# Mutating an antibody Fv against ubiquitin conjugation factor E4 A

The target is ubiquitin conjugation factor E4 A from Protostomia.

Target sequence: MDPPDEFLDPIMSSLMMDPVVLPSSRITVDRSTIARHLLSDQSDPFNRSPLTMDQVKRDVELKAKIDAWIKEKREEHAAKLSSEEVKSTAD

Starting Fv, with VH and VL each numbered sequentially: VH: EVQLQESGAELMKPGASVKISCKATGYLIKYFATEWIKQRPGHSLEWIGEIGPYADEAYYNEKVKGKVTFTADASSNTAYMQLSSLTSEDSAVYYCARYHFDYDYWGQGTTLTVSS VL: DIELTQSPATLSVTPGDSVSLSCRASQSVSRYLHWYQQKSHESPRLLIKYASKRLSGIPSRFSGSGSGTDFTLSINSVETEDFGVYFCQQSKKRPLTFGGGTKLDIK

Co-folded model of the target and the binder:
């Protein structure tokens, strides 16, 4: 299933499991992505201003939206598999 | 692919106001900051400021305080810069831009000419 | 505001020459110094970020060095496509500021 663009890390294009806000650019990325970047450069990758890890803040609201979306898709997948199993056994 | 398309050239009189647009394709502007840069003929680039994601907060260079207002419209995927009380010092090319980890994206520039 | 002073203002060269462009900051910007190229009637193009990191797709003849207040952009064996104006830009502190530029002309 394709996640909404809003849920994707703008650097890695992968679903953000722990979204954090970069205070200078105010762009949200996955915590793992910015942690790795900060090992190389102590900067905000989107405006190149200084940044350290203690300055990022969790995006709790976005995390909740992502978690709800994941739960919804897992439930849809489980329902699809149950439907396919019923059809197979009916034959 | 990412592109920023700015509005066309403007010829204005002193004292007027103008609104320059910056339409994005290839991404949704509501998730990113949009930068604005001024370049007068024969001069260097001057950072005017930026409007943040969700049009949540704007930062202005002190030199343009009271002259410039940033807005954005998510439904049209377009950022705007309004300049007021125009003078000949406002004659310049104005760029919008989005900085990215690996690459900058810049509009083509909007030429503003203010003459009496 | 952090002032960036570029020198020389104009540099006339023959293709094949190697050149160095200077950028000096009024206070330390650490490595938060970047280099742009602007050709006539075009938008600026980022070449080097964080003093020395060349962007993908930028020819290897471009290199950057320096830290703190003194920075250099080097072009080894200039090509005809390299003509234009080069700006340094700092991102250490708002407002972001640019140098005055160095114009690279054919001799």
């Amino acid at each position: 299933m394709d996640p909404p663009d809003e849920f994707l890390d703008p650097i890695m294009s992968s679903l953000m499991m722990d979204p954090v806000v970069l205070p200078s650019s105010r762009i949200t990325v996955d915590r793992s992505t910015i942690a790795r970047h900060l090992l190389s450069d102590q900067s905000d990758p989107f405006n190149r201003s200084p940044l350290t890890m203690d300055q990022v803040k969790r995006d709790v609201e976005l995390k909740a939206k992502i978690d709800a979306w994941i739960k919804e898709k897992r439930e849809e997948h489980a329902a699809k598999l149950s439907s396919e199993e019923v059809k197979s056994t009916a034959d | 692919e990412v592109q920023l398309q700015e509005s066309g050239a403007e010829l204005m009189k002193p004292g007027a106001s103008v609104k320059i647009s910056c339409k994005a394709t290839g991404y949704l502007i509501k998730y990113f900051a949009t930068e604005w840069i001024k370049q007068r003929p024969g001069h260097s680039l001057e950072w005017i400021g930026e409007i943040g994601p969700y049009a949540d907060e704007a930062y202005y260079n002190e030199k343009v305080k009271g002259k410039v207002t940033f807005t954005a419209d998510a439904s049209s995927n377009t950022a705007y810069m309004q300049l007021s009380s125009l003078t000949s010092e406002d004659s310049a090319v104005y760029y919008c831009a989005r900085y990215h980890f690996d690459y900058d994206y810049w509009g083509q520039g909007t030429t503003l000419t203010v003459s009496s | 505001d952090i002032e960036l002073t570029q020198s020389p203002a104009t540099l006339s060269v023959t293709p094949g020459d190697s050149v160095s462009l200077s950028c000096r900051a009024s206070q330390s910007v650490s490595r938060y110094l970047h280099w742009y190229q602007q050709k006539s009637h075009e938008s600026p193009r980022l070449l080097i970020k964080y003093a020395s990191k060349r962007l993908s797709g930028i020819p290897s003849r471009f290199s950057g060095s320096g830290s703190g207040t003194d920075f250099t952009l080097s072009i080894n064996s200039v090509e005809t496509e390299d003509f234009g104006v080069y700006f340094c830009q700092q991102s250490k502190k708002r407002p972001l500021t640019f140098g005055g530029g160095t114009k690279l002309d054919i001799k």

Every structure here, and every gain, loss or lack of change in binding, is computed rather than measured.

## Variant 1: VH P53E and VH H100S

VH Pro53 in CDR-H2 rests against target Arg26 and Ile27, while VH His100 in CDR-H3 grazes target Pro10, Pro45, Phe46 and Arg48. The variant is predicted to bind more weakly than the starting design, which remains the running best. No reliable pose emerges, so any explanation is tentative, but losing proline's rigid ring may loosen CDR-H2.

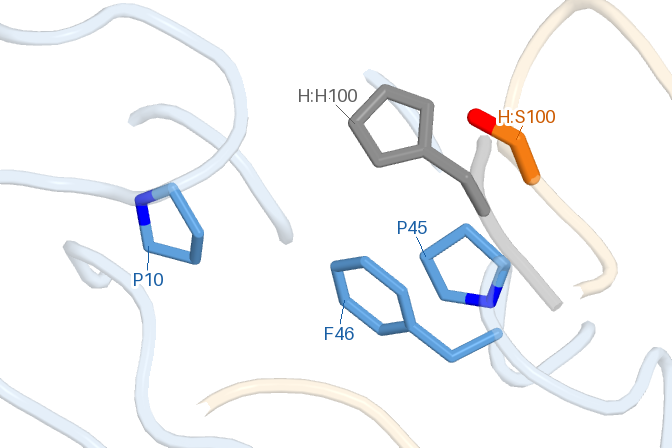
VH H100S, with the old side chain gray, the new one orange, and target Pro10, Pro45 and Phe46 blue. These views use one predicted model apiece and draw its polar contacts as dashes; a bond that most other predictions lack is treated as absent in the text.

## Variant 2: VH Y31G and VL L96F

VH Tyr31 in CDR-H1 lies against target Glu6 and hydrogen-bonds to it; VL Leu96 in CDR-L3 has no consistent partner. Predicted affinity rises sharply, and both mutations enter the running best.

VL Phe96 now meets target Asn47 and Ser49, while VH Gly31 skims target Pro10, Ile27 and Phe46. VH Lys30 gains hydrogen bonds to the target backbone at Asp5 and Leu8, though VL Lys53 loses one to target Ser40. The phenyl ring may fill a gap, and glycine may let CDR-H1 settle closer, but their contributions cannot be separated.

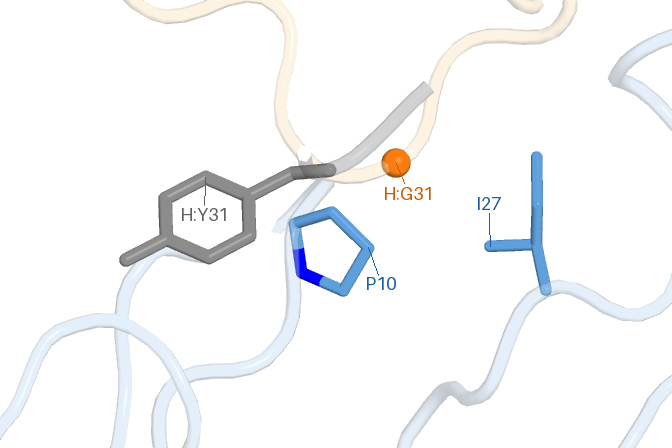
VH Y31G beside target Pro10 and Ile27.

## Variant 3: VH G31N and VH Y59W

VH Gly31 lightly contacts target Pro10, Ile27 and Phe46, and VH Tyr59 in CDR-H2 packs and hydrogen-bonds with target Arg26. Predicted binding is greatly reduced, so neither mutation is kept. The variant's placement is uncertain. Asparagine may crowd a tight spot, and tryptophan lacks the hydroxyl that probably engages the arginine.

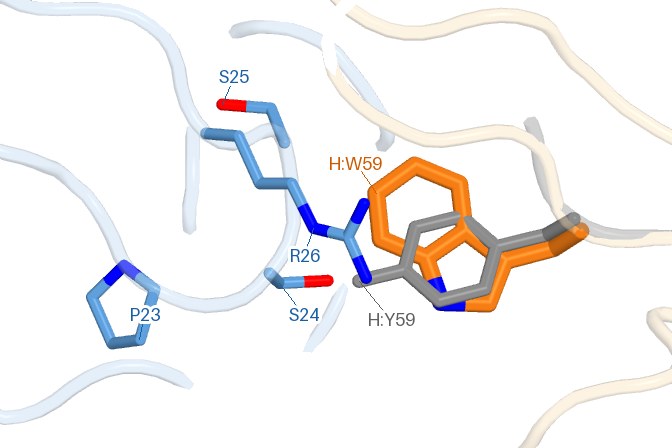
VH Y59W with target Pro23, Ser24, Ser25 and Arg26.

## Variant 4: VH E50L and VH A58Q

Both CDR-H2 residues make marginal contacts, VH Glu50 with target Asn47 and VH Ala58 with target Arg26. The pair is expected to hurt, and the running best stands.

In a shifted pose, VH Leu50 and VL Phe96 lie against target Arg48, which gains a salt bridge to VH Glu35. VH Gln58 finds no lasting partner. VH Lys30 loses its bonds to the target backbone, a cost that may outweigh the new contacts.

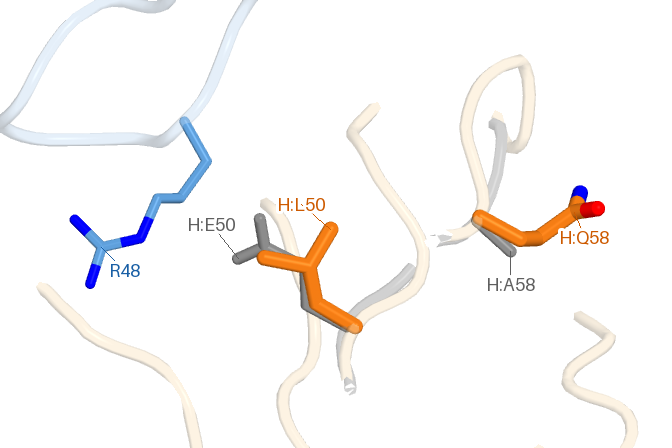
VH E50L and VH A58Q with target Arg48.

## Variant 5: VH E57D and VH F101G

VH Glu57 in CDR-H2 leans on target Arg26, and VH Phe101 in CDR-H3 nestles among target Ile11, His37 and Pro45. Predicted affinity falls steeply, and both mutations are dropped. The Fv adopts a different pose, with VH Asp57 out of steady contact and VH Gly101 only brushing target Pro45 and Phe46. Removing the ring plausibly removes a hydrophobic anchor, although the shorter acid may also contribute.

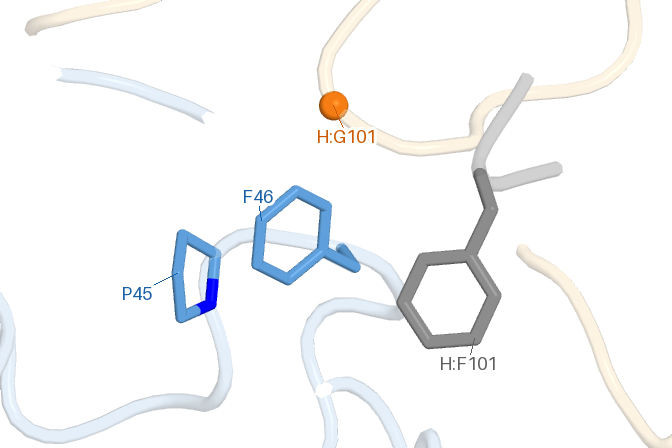
VH F101G near target Pro45 and Phe46.

## Variant 6: VH Y99V and VL Y32T

VH Tyr99 in CDR-H3 contacts target Asn47 and Arg48. VL Tyr32 in CDR-L1 covers target Ser43, Ser49 and Pro50 and hydrogen-bonds to the backbone of target Gln42. This variant is predicted to bind much more weakly and is set aside. Its contacts are unresolved, but short, branched side chains probably cannot span the distances that the tyrosines do.

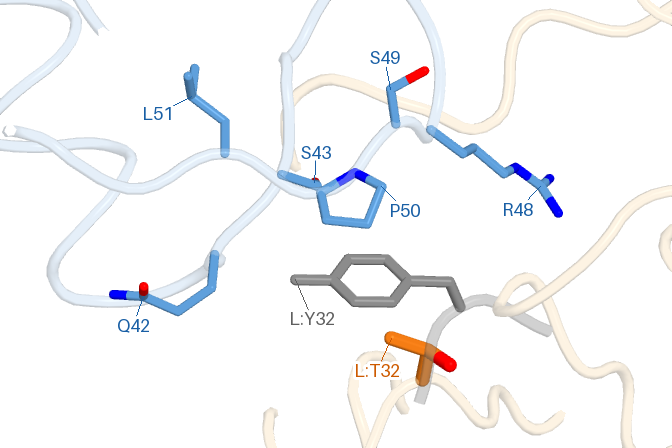
VL Y32T with target Gln42, Ser43, Ser49 and Pro50.

## Variant 7: VH K30F and VL K92Y

VH Lys30 in CDR-H1 lies along target Asp5 and Glu6 and bonds to the target backbone at Asp5 and Leu8. VL Lys92 in CDR-L3 touches target Pro50. Predicted binding is strongly reduced, leaving the running best in place. There is no dependable pose, though phenylalanine seems a poor substitute for a positive hydrogen-bond donor beside two acids.

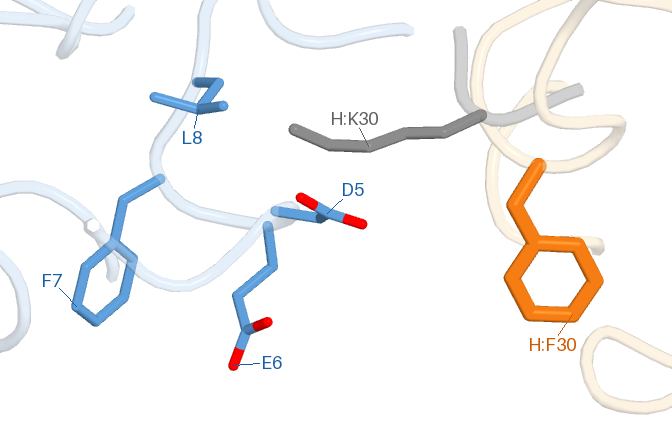
VH K30F beside target Asp5, Glu6, Phe7 and Leu8.

## Variant 8: VH F101Y and VL Y32R

VH Phe101 sits against target Ile11, His37 and Pro45, while VL Tyr32 engages target Gln42, Ser43, Ser49 and Pro50. The mutations are expected to hurt badly and are not retained. The binding geometry is unclear. An added hydroxyl may be costly to bury in a largely nonpolar patch, and flexible arginine may fail to reproduce a ring's packing.

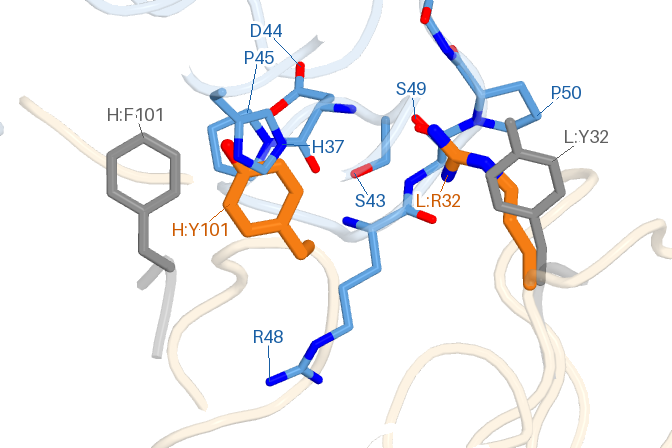
VL Y32R and VH F101Y with target residues including His37, Ser43, Pro45 and Pro50.

## Variant 9: VH G31Y and VH H100N

VH Gly31, close to target Pro10, Ile27 and Phe46, reverts to tyrosine, and VH His100, now against target Ile11, becomes asparagine. Predicted affinity falls far below that of the running best, which stays. With no trustworthy pose, one can only suggest that tyrosine displaces CDR-H1 or that asparagine covers target Ile11 less well.

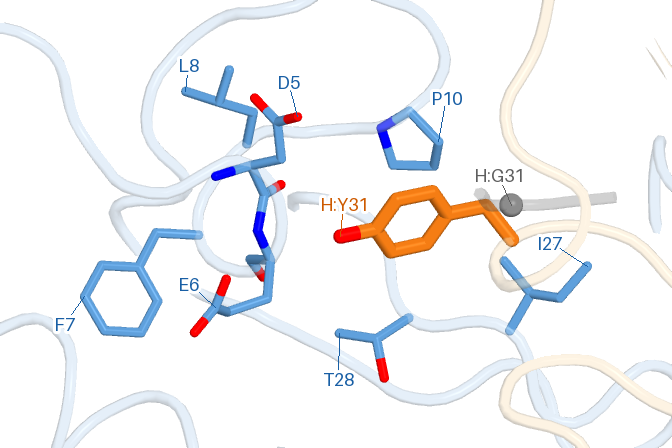
VH G31Y with target residues including Asp5, Glu6, Pro10 and Ile27.

## Variant 10: VH H100K and VL R31S

VH His100 contacts target Ile11, and VL Arg31 in CDR-L1 just reaches target Asp41. Much weaker binding is predicted, so the pair is discarded. The new contacts cannot be assigned. Lysine may bring an unwelcome charge next to a hydrophobic side chain, while serine may give up a loose attraction to the aspartate.

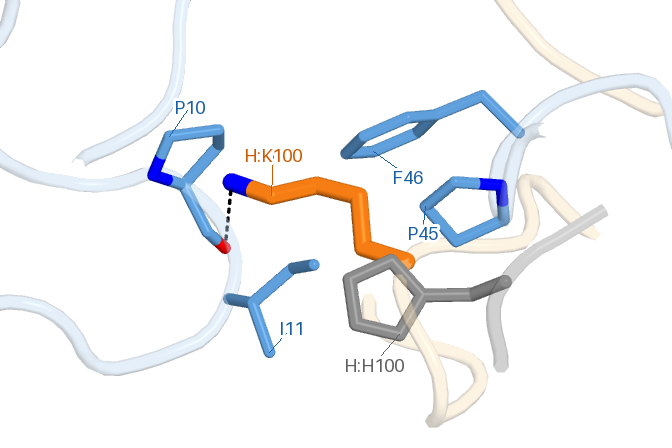
VH H100K with target Pro10, Ile11, Pro45 and Phe46.

## Variant 11: VL S91T and VL K93S

In CDR-L3, VL Ser91 touches target Arg48 and hydrogen-bonds to its backbone, whereas VL Lys93 has no stable target contact. The variant is predicted to bind more tightly and becomes the running best.

VL Thr91 keeps both interactions, and VL Ser93 remains without a partner. Packing fades between VH Glu57 and target Arg26, and between VL Lys92 and target Pro50. These contacts do not explain the gain; threonine's branch might steady the loop while preserving a hydroxyl.

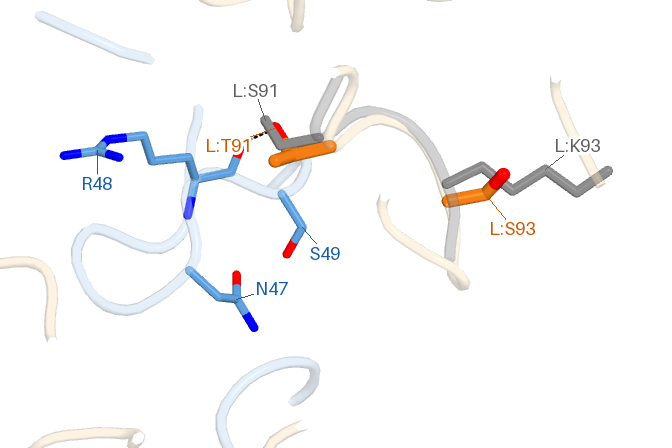
VL S91T and VL K93S with target Asn47, Arg48 and Ser49.

## Variant 12: VH F101L and VL K92Y

VH Phe101 still occupies the patch of target Ile11, His37 and Pro45, and VL Lys92 grazes target Pro50. Predicted binding is reduced by a wide margin, and neither mutation goes forward.

The pose shifts, placing VH Leu101 on target Ile27 and Phe46 and VL Tyr92 at the edge of target Ser40. VL Arg94 loses a hydrogen bond to target Ser24. Hydrophobicity alone may be insufficient at VH 101, although the accompanying tyrosine could share the blame.

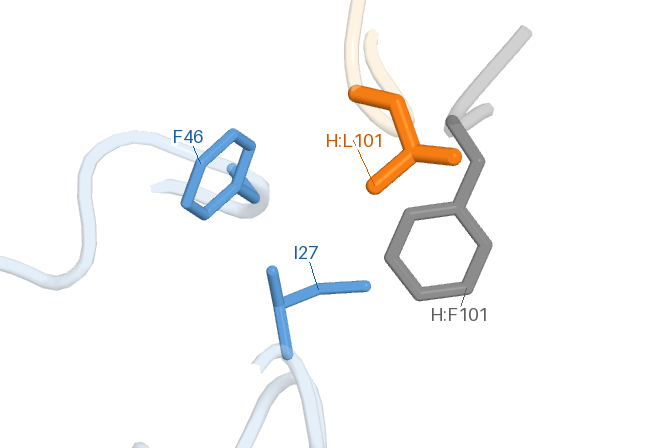
VH F101L with target Ile27 and Phe46.

## Variant 13: VH G31Y and VH Y99I

VH Gly31 skims target Pro10, Ile27 and Phe46, and VH Tyr99 lies across target Phe46, Asn47 and Arg48. Predicted affinity falls, so the running best is retained.

VH Tyr31 presses on target Pro10 and Phe46 in a shifted pose, and VH Ile99 keeps only target Arg48. VH Ala33 and VH Glu35 gain contacts, but VL Tyr32, His34 and Tyr50 each lose some packing. Bulk at VH 31 may tilt the Fv at VL's expense.

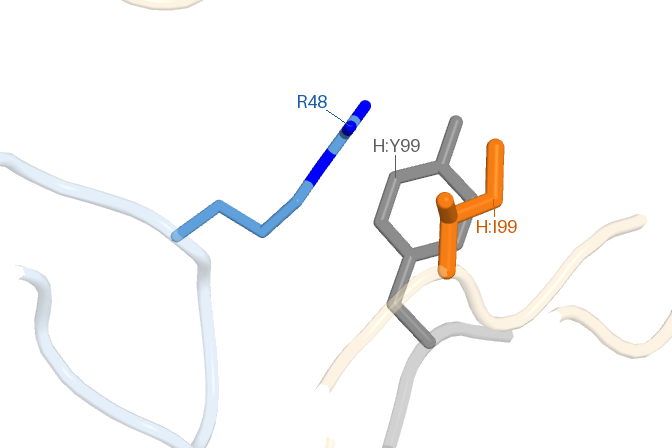
VH Y99I beside target Arg48.

## Variant 14: VH Y59Q and VL Y50F

VH Tyr59 hydrogen-bonds to target Arg26. VL Tyr50 in CDR-L2 fits against target Asp41, Ser43 and Arg48 and hydrogen-bonds to that serine. The changes are expected to hurt severely and are left behind. No clear pose is found, but both remove a tyrosine hydroxyl, suggesting that at least one of these hydrogen bonds matters.

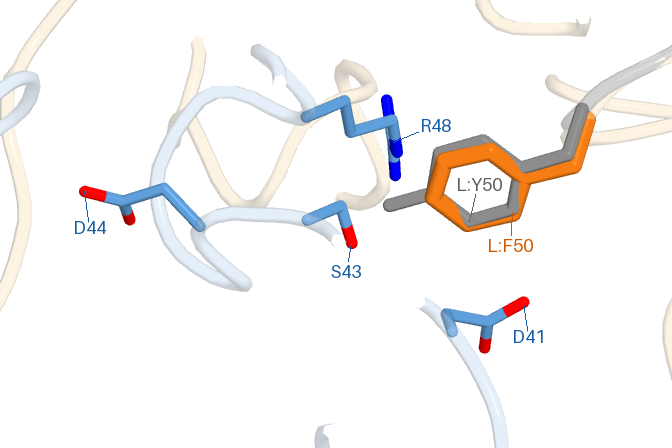
VL Y50F with target Asp41, Ser43, Asp44 and Arg48.

## Variant 15: VH A33L and VH Y99I

VH Ala33 in CDR-H1 scarcely reaches target Ile27 and Phe46, while VH Tyr99 spans target Phe46, Asn47 and Arg48. Predicted binding is improved, and both mutations join the running best.

VH Leu33 packs against target Ser25, Phe46 and Asn47, VH Ile99 keeps the tyrosine's partners, and VH Glu57 regains its packing with target Arg26. Leucine probably fills space that alanine leaves empty. Variant 13 also carries VH Y99I, so the accompanying mutation evidently matters; isoleucine's own effect remains unknown.

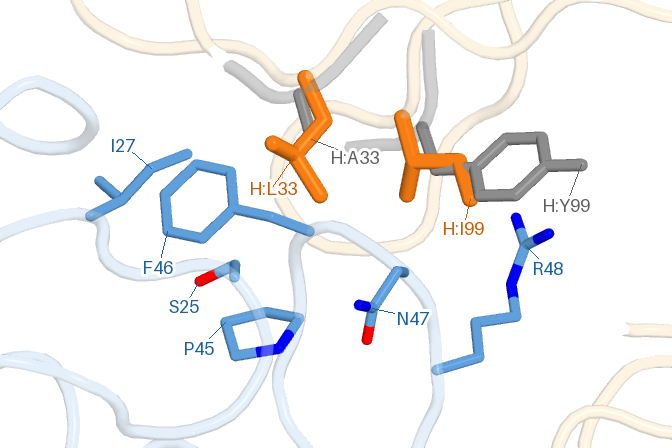
VH Y99I and VH A33L with target residues including Ser25, Phe46, Asn47 and Arg48.

## Variant 16: VH E57D and VH Y103L

VH Glu57 lies against target Arg26 and forms a salt bridge with it, and VH Tyr103 in CDR-H3 brushes target Arg48. The variant is predicted to bind far more weakly and is not adopted. Its pose is uncertain. Aspartate keeps the charge but may be too short for the bridge, and the tyrosine may be supporting CDR-H3.

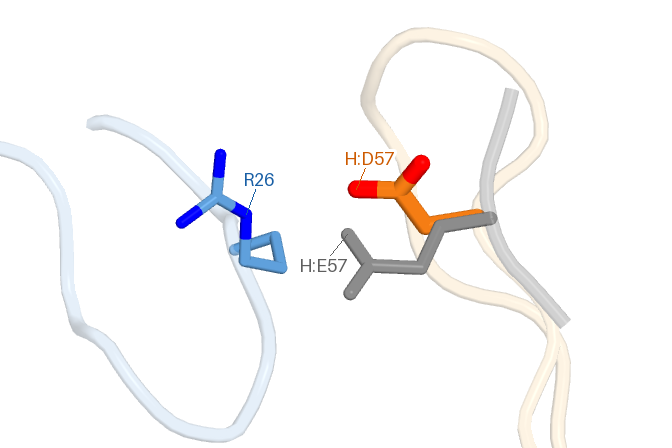
VH E57D beside target Arg26.

## Variant 17: VH K30N and VH E35T

In CDR-H1, VH Lys30 rests on target Asp5, and VH Glu35 lightly touches target Phe46 and Asn47. Predicted affinity falls sharply, and the running best carries on. No reliable structure shows why. Asparagine lacks lysine's reach and charge, and threonine might disturb the loop's base.

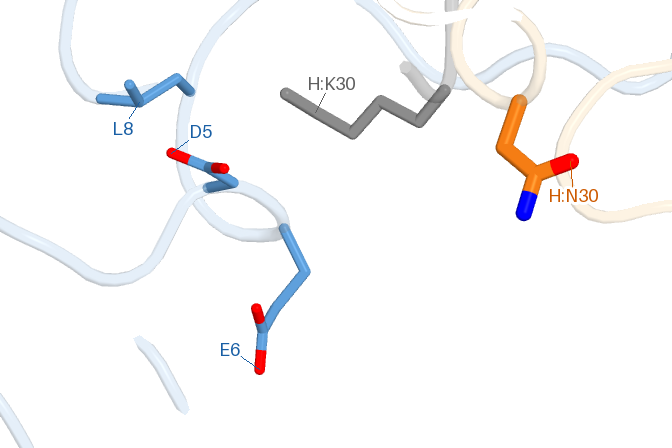
VH K30N with target Asp5, Glu6 and Leu8.

## Variant 18: VH G31Y and VL K92Y

Both old residues make glancing contacts, VH Gly31 with target Pro10, Ile27 and Phe46, and VL Lys92 with target Pro50. Predicted binding is greatly reduced, and the pair is rejected. The complex cannot be placed with confidence. Each tyrosine also appears in other variants with weaker predicted binding, which is consistent with crowding, though neither is tested alone.

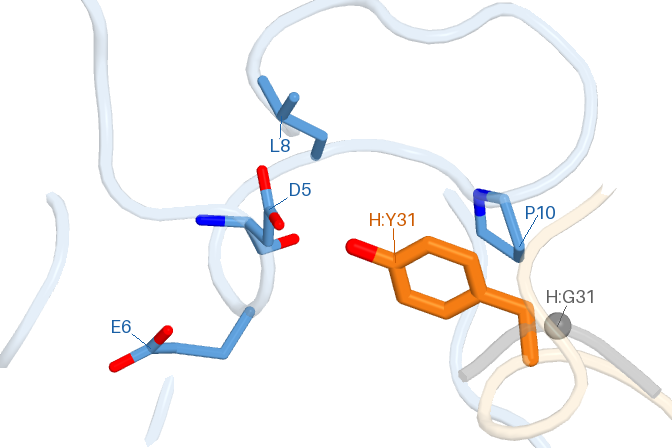
VH G31Y with target Asp5, Glu6, Leu8 and Pro10.

## The final design

Variant 15 is the overall best, combining VH Y31G, A33L and Y99I with VL S91T, K93S and L96F. It is predicted to bind much more tightly than the starting Fv, and its interface is modelled with confidence.

Final sequence: VH: EVQLQESGAELMKPGASVKISCKATGYLIKGFLTEWIKQRPGHSLEWIGEIGPYADEAYYNEKVKGKVTFTADASSNTAYMQLSSLTSEDSAVYYCARIHFDYDYWGQGTTLTVSS VL: DIELTQSPATLSVTPGDSVSLSCRASQSVSRYLHWYQQKSHESPRLLIKYASKRLSGIPSRFSGSGSGTDFTLSINSVETEDFGVYFCQQTKSRPFTFGGGTKLDIK

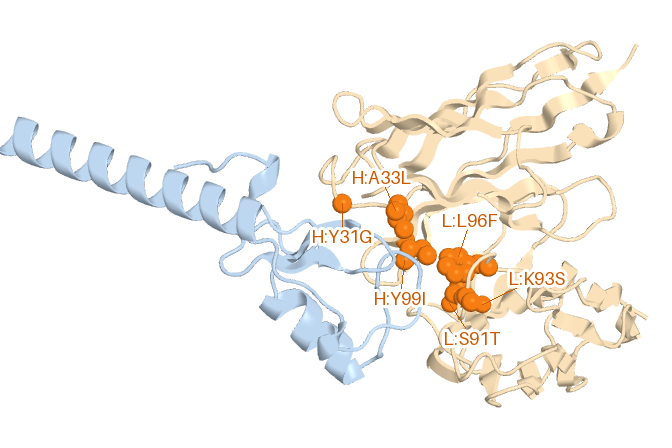
The whole final complex, with the target pale blue, the binder pale orange, and side chains that differ from the start as orange spheres.

## What this target wants from a binder

The predictions favor a binder that surrounds the target loop from Asp41 to Pro50. Hydrophobic VH Leu33, VH Ile99 and VL Phe96 gather around target Asn47, and VH Phe101 lays a nonpolar ring against target Ile11, His37 and Pro45. Target Arg48 takes a salt bridge from VH Asp104, packing from VL His34 and a backbone hydrogen bond from small, polar VL Thr91. VL Tyr32 and VL Tyr50 supply both aromatic surface and hydrogen bonds.

Around this core, the models favor complementary charges on long side chains: VH Lys30 by target Asp5, VH Glu57 with target Arg26, and VL Lys53 with target Asp41. VH Glu50 and VL Arg94 add hydrogen bonds to target Asn47 and Ser24, respectively.

Because the mutations come in pairs, advice on any single position is an inference. The predictions favor keeping glycine at VH 31 and histidine at VH 100. They argue against replacing VH Phe101 or the hydrogen-bonding tyrosines, shortening VH Glu57, neutralizing VH Lys30, or placing tyrosine at VL 92.